# Mutating a nanobody against an Austropuccinia psidii DUF4219 protein

The target is a DUF4219 domain-containing protein from Austropuccinia psidii MF-1, possibly just one domain of it: MPEKPLLNNTSHIPILDGHNYTLWSIMMDVELSARGLREFCHSDTPLSSDPSKLIEWNQDNIEVVQLILSRLHQEIIISIVDRLTVKSAKALWAKITIKFAFQTVTNRGRTWVHW

The starting binder is a 121-residue nanobody: QVQLQESGGGLVQAGGSLRLSCAASGTTSSKLLEGWYRQAPGKEREFVAAILFGRIIVYADSVKGRFTISRDNAKNTVYLQMNSLKPEDTAVYYCAVWPADSITGDLDDYWGQGTQVTVSS

The site is mostly helical. It includes the target's hydrophobic I62, V65, L69, I77 and I78, its polar N58, Q66 and Q74, and a loop bearing R83, V86 and K87. Numbering is sequential along each chain, not by an antibody scheme.

All structures and binding outcomes here are computed, not measured. Each design is built on the best so far, the working design, and compared with it.

## 1. Y59S

The binder's Y59, in CDR2, makes a backbone hydrogen bond to the target's Q74. Predicted binding after Y59S is on par with the working design, which stays. Serine only grazes Q74 and I78, so neither the ring nor that bond seems essential.

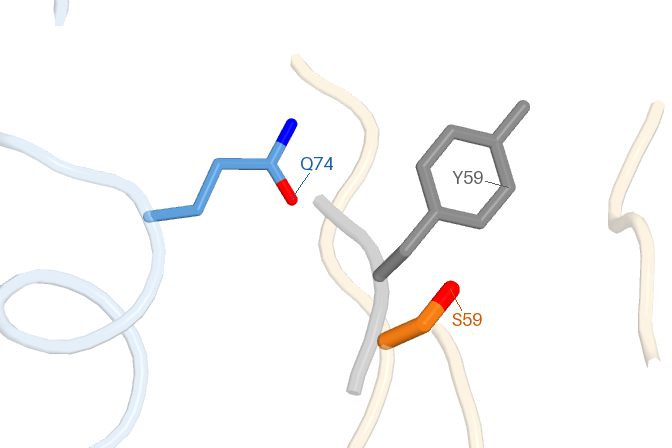
Y59S beside Q74, with the old side chain gray, the new one orange and target residues blue. Throughout, dashed lines are the polar contacts of just the one model drawn; the discussion ignores those that don't recur across predictions.

## 2. F53E

F53, in CDR2, nestles among the target's I62, V65, Q66, L69 and V86. F53E seems to diminish predicted affinity sharply. No reliable complex emerges, probably because this largely hydrophobic patch suits a nonpolar ring and cannot compensate a buried charge.

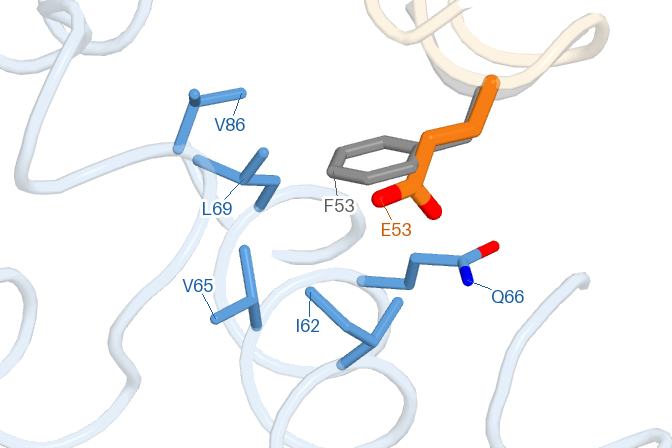
F53E laid onto the earlier pose, with target I62, V65, Q66, L69 and V86.

## 3. W98Y

W98, in CDR3, lies against the target's D82, R83 and V86. For W98Y, the computed verdict is strongly unfavorable. The model cannot place the binder with confidence. Tyrosine is still aromatic, but may be too small to cover the loop as tryptophan does.

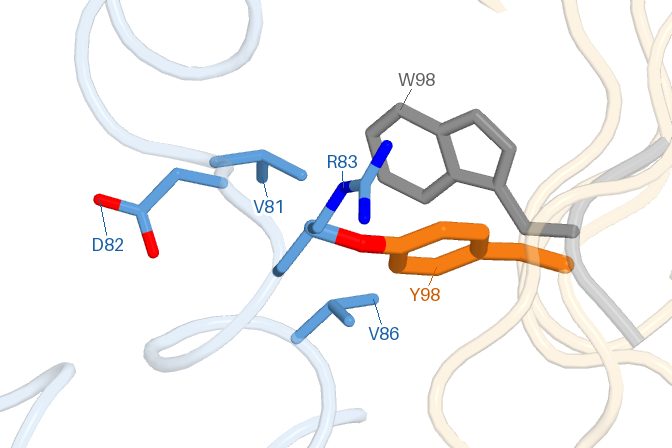
W98Y beside target V81, D82, R83 and V86.

## 4. V58R

V58, in CDR2, touches the target's I77 and I78. V58R is predicted to make a much poorer binder. The binding mode becomes uncertain, plausibly because a long, charged side chain fits badly against two isoleucines.

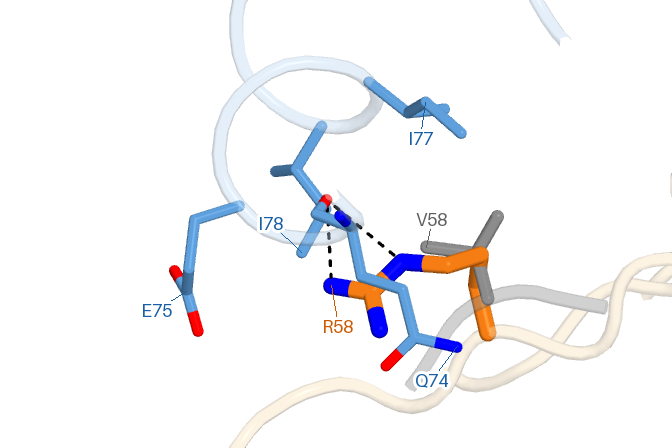
V58R with target Q74, E75, I77 and I78.

## 5. I103W

I103, in CDR3, rests on the target's L54 and N58. Modelled binding after I103W matches the working design, so isoleucine stays. Tryptophan keeps both contacts and also reaches the target's T45 and W57. There appears to be room here, but little reward for filling it.

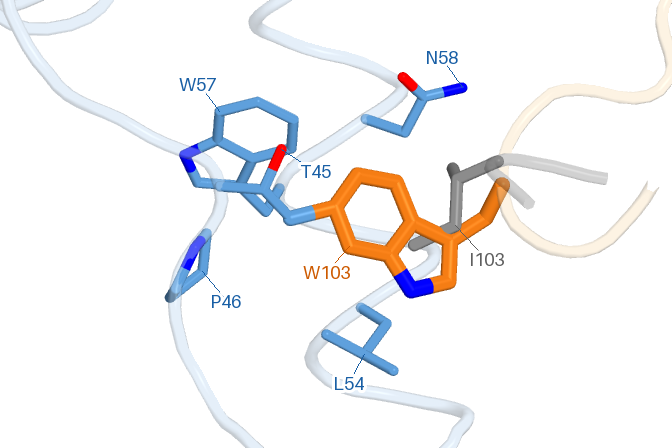
I103W with target T45, P46, L54, W57 and N58.

## 6. I56A

I56, in CDR2, only brushes the target's Q66, L69, S70 and I77. I56A is expected to diminish affinity greatly, and it yields no dependable pose. Such light contacts don't explain the loss; isoleucine may help shape CDR2.

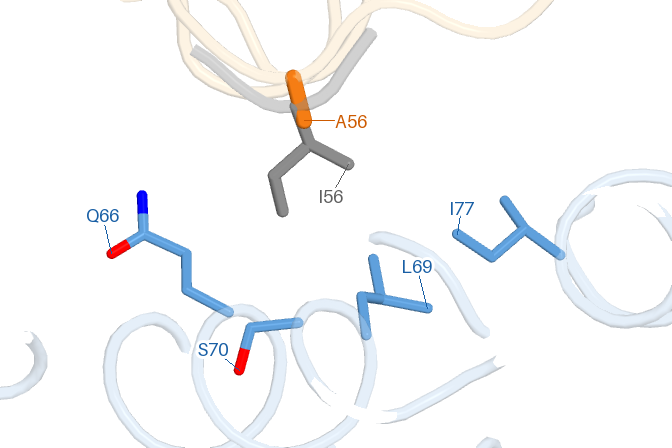
I56A near target Q66, L69, S70 and I77.

## 7. L52P

L52, in CDR2, makes glancing contact with the target's L69, I77 and V81. The computed verdict on L52P is heavily unfavorable, with no convincing complex. Proline removes a backbone NH and restricts the chain, which could distort the loop right next to F53.

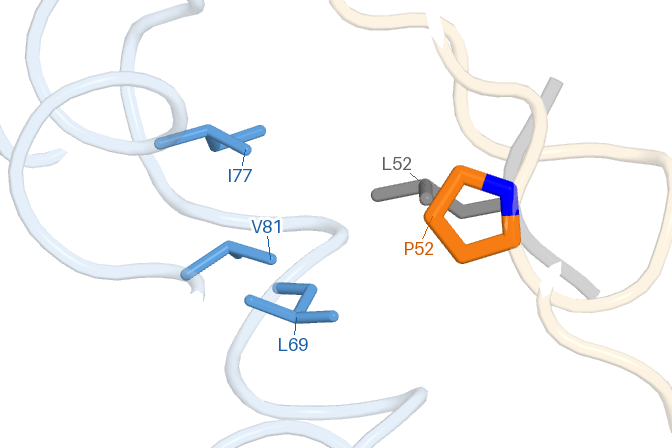
L52P near target L69, I77 and V81.

## 8. R55P

R55, in CDR2, hydrogen-bonds to the target's Q66. R55P is predicted to leave a far weaker binder. Its placement is unresolved, so I can't separate losing that bond from forcing proline into the turn.

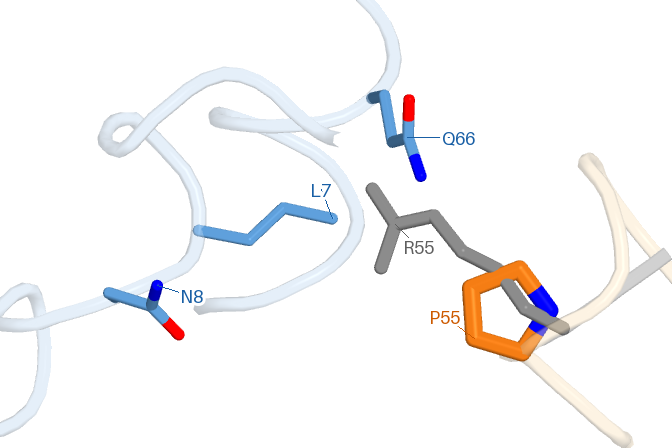
R55P with target L7, N8 and Q66.

## 9. L32N

L32, in CDR1, leans on the target's V86. Predicted binding after L32N is about level with the working design, and leucine stays. Asparagine still touches V86, suggesting that this contact tolerates a polar residue of similar size.

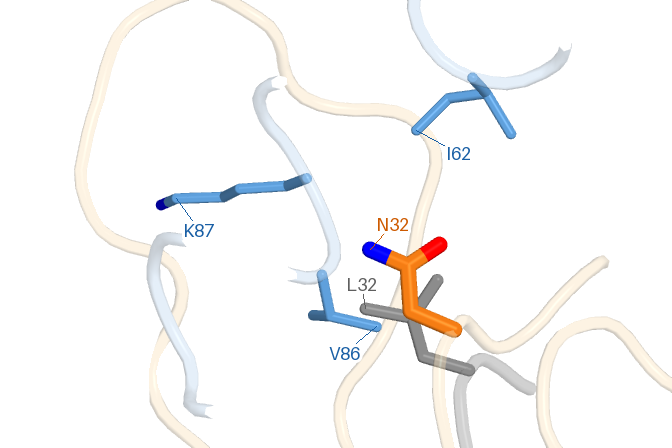
L32N with target I62, V86 and K87.

## 10. S102L and D108W

Neither S102 nor D108, both in CDR3, has a steady target contact. Together, S102L and D108W enhance predicted affinity, and this becomes the working design.

L102 settles against the target's I55, N58 and Q59, with a backbone hydrogen bond to N58, while W108 finds no lasting partner. The binder's V58 gains contact with Q74, and its I103 leaves the target's L54. Leucine covering more helix is a plausible cause, but neither mutation is tested alone.

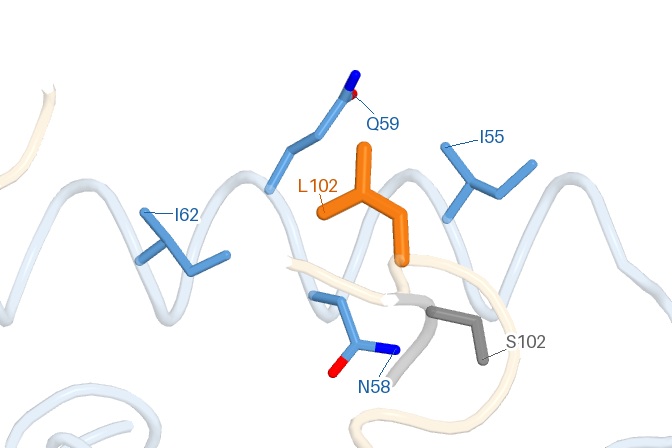
S102L with target I55, N58, Q59 and I62.

## 11. D109Y

D109, in CDR3, sits against the target's R83 and forms a salt bridge with it. For D109Y, the modelled verdict is very unfavorable. No trustworthy pose results, probably because bulky, neutral tyrosine cannot replace the charge pair.

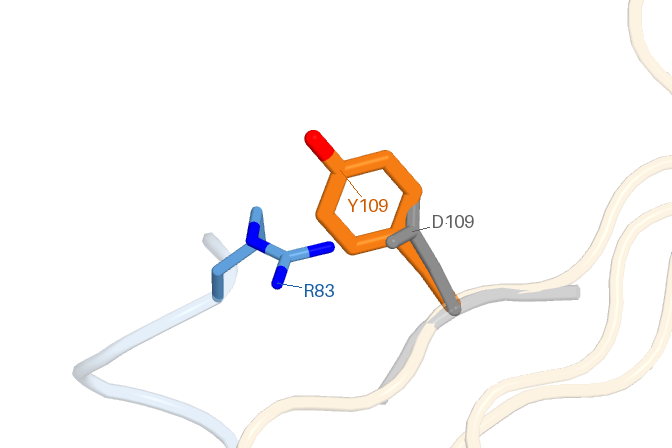
D109Y laid onto the earlier pose, beside target R83.

## 12. D109E

The same aspartate, paired with the target's R83, now becomes glutamate. D109E is predicted to make a much better binder and is carried forward.

The salt bridge persists, and the extra methylene may let it form with less strain on CDR3. Elsewhere, the binder's I103 gains a backbone hydrogen bond to N58 and its L107 meets V86. Its W98 loses D82 and V86, and its G105 loses a backbone bond to K87. These trades alone don't explain so large a gain.

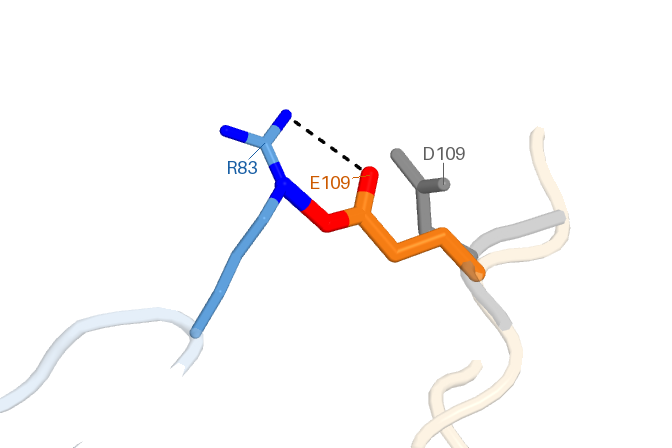
D109E beside target R83.

## 13. E109Q

E109 holds the salt bridge to the target's R83. Predicted binding after E109Q is far worse than the working design's, and the pose is no longer reliable. Glutamine has nearly the same shape but no charge, which points to the charge as what matters.

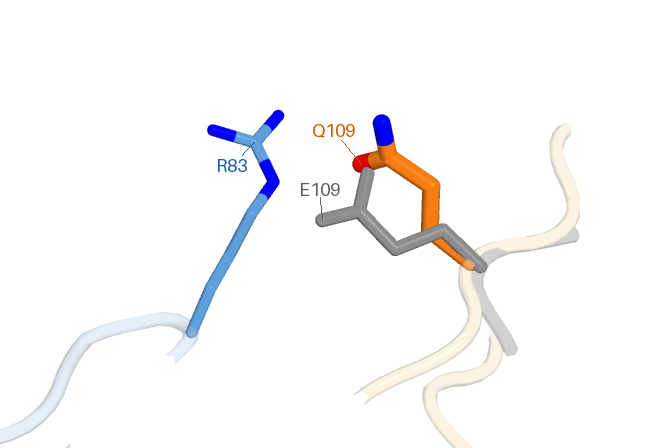
E109Q laid onto the earlier pose, beside target R83.

## 14. L107A

L107, in CDR3, spans the target's R83, V86 and K87. L107A seems to cut modelled affinity steeply.

Alanine reaches only K87, and the binder's L32, I56 and L102 lose contact with I62, L69 and I55, respectively. W98 regains D82 and V86, and R55 bonds to Q66, but that doesn't compensate. Leucine likely helps seat CDR3 on the target loop.

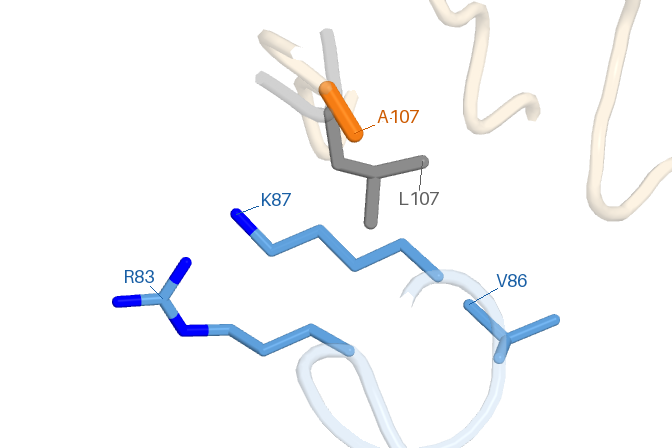
L107A with target R83, V86 and K87.

## 15. F53Y

F53 still occupies the target patch formed by I62, V65, Q66, L69 and V86. The computed verdict on F53Y is unfavorable. Tyrosine keeps the first four contacts and trades packing against V86 for a hydrogen bond to its backbone. As with glutamate, a polar group seems to cost more here than it returns.

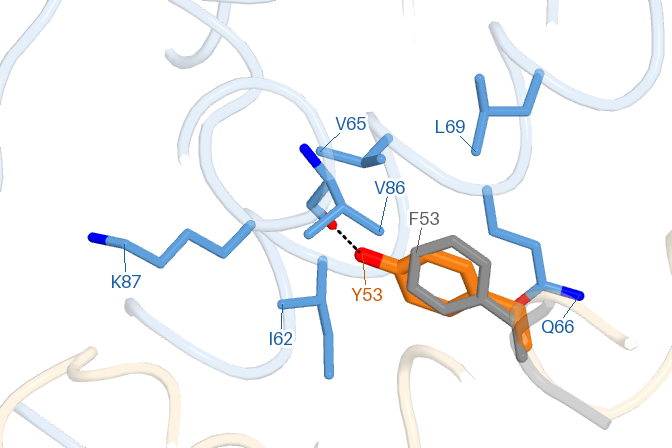
F53Y with target I62, V65, Q66, L69, V86 and K87.

## 16. A100Y

A100, in CDR3, just skims the target's I62. A100Y is predicted to give a better binder, and it is kept.

Tyrosine contacts the target's N58, I62 and K87 and hydrogen-bonds to N58, probably filling space that alanine leaves empty. The binder's W98 recovers D82 and V86, and L102 regains N58. In exchange, F53 loses I62, L107 loses V86, and I103 loses its backbone bond to N58.

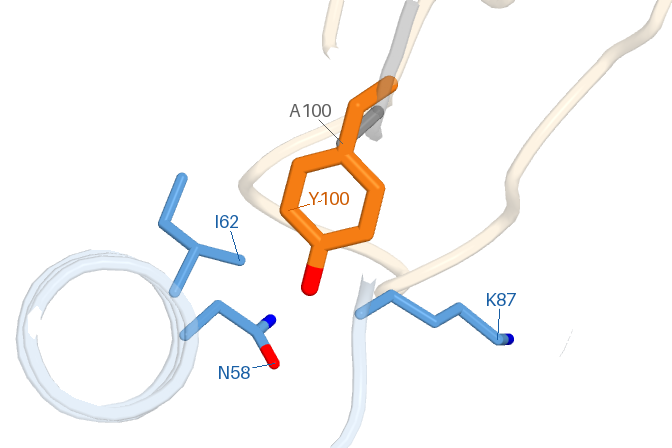
A100Y with target N58, I62 and K87.

## What this target wants

The best design carries A100Y, S102L, D108W and D109E. It has a confidently modelled interface and is predicted to bind far better than the start: QVQLQESGGGLVQAGGSLRLSCAASGTTSSKLLEGWYRQAPGKEREFVAAILFGRIIVYADSVKGRFTISRDNAKNTVYLQMNSLKPEDTAVYYCAVWPYDLITGDLWEYWGQGTQVTVSS

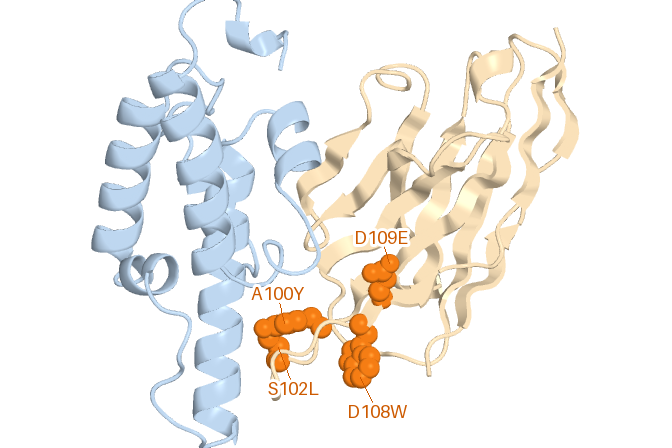
The final complex, target pale blue and binder pale orange, with side chains that differ from the start as orange spheres.

Around the target's V65 and L69, the predictions favor the nonpolar ring of binder F53, with V58 against I77 and with L52, R55 and I56 preserved in CDR2. At the target loop, they favor large hydrophobic residues, W98 and L107, plus an acid at 109 facing R83, glutamate over aspartate.

Near the target's N58, they favor tyrosine at binder position 100, supplying both bulk and a hydrogen bond. L102 also lies on that helix, though its predicted benefit is shown only together with W108. Binder positions 32, 59 and 103 tolerate the substitutions tried.

The predictions argue against polar groups at binder position 53, arginine at 58, proline at 52 or 55, shrinking 56, 98 or 107, and neutralizing 109.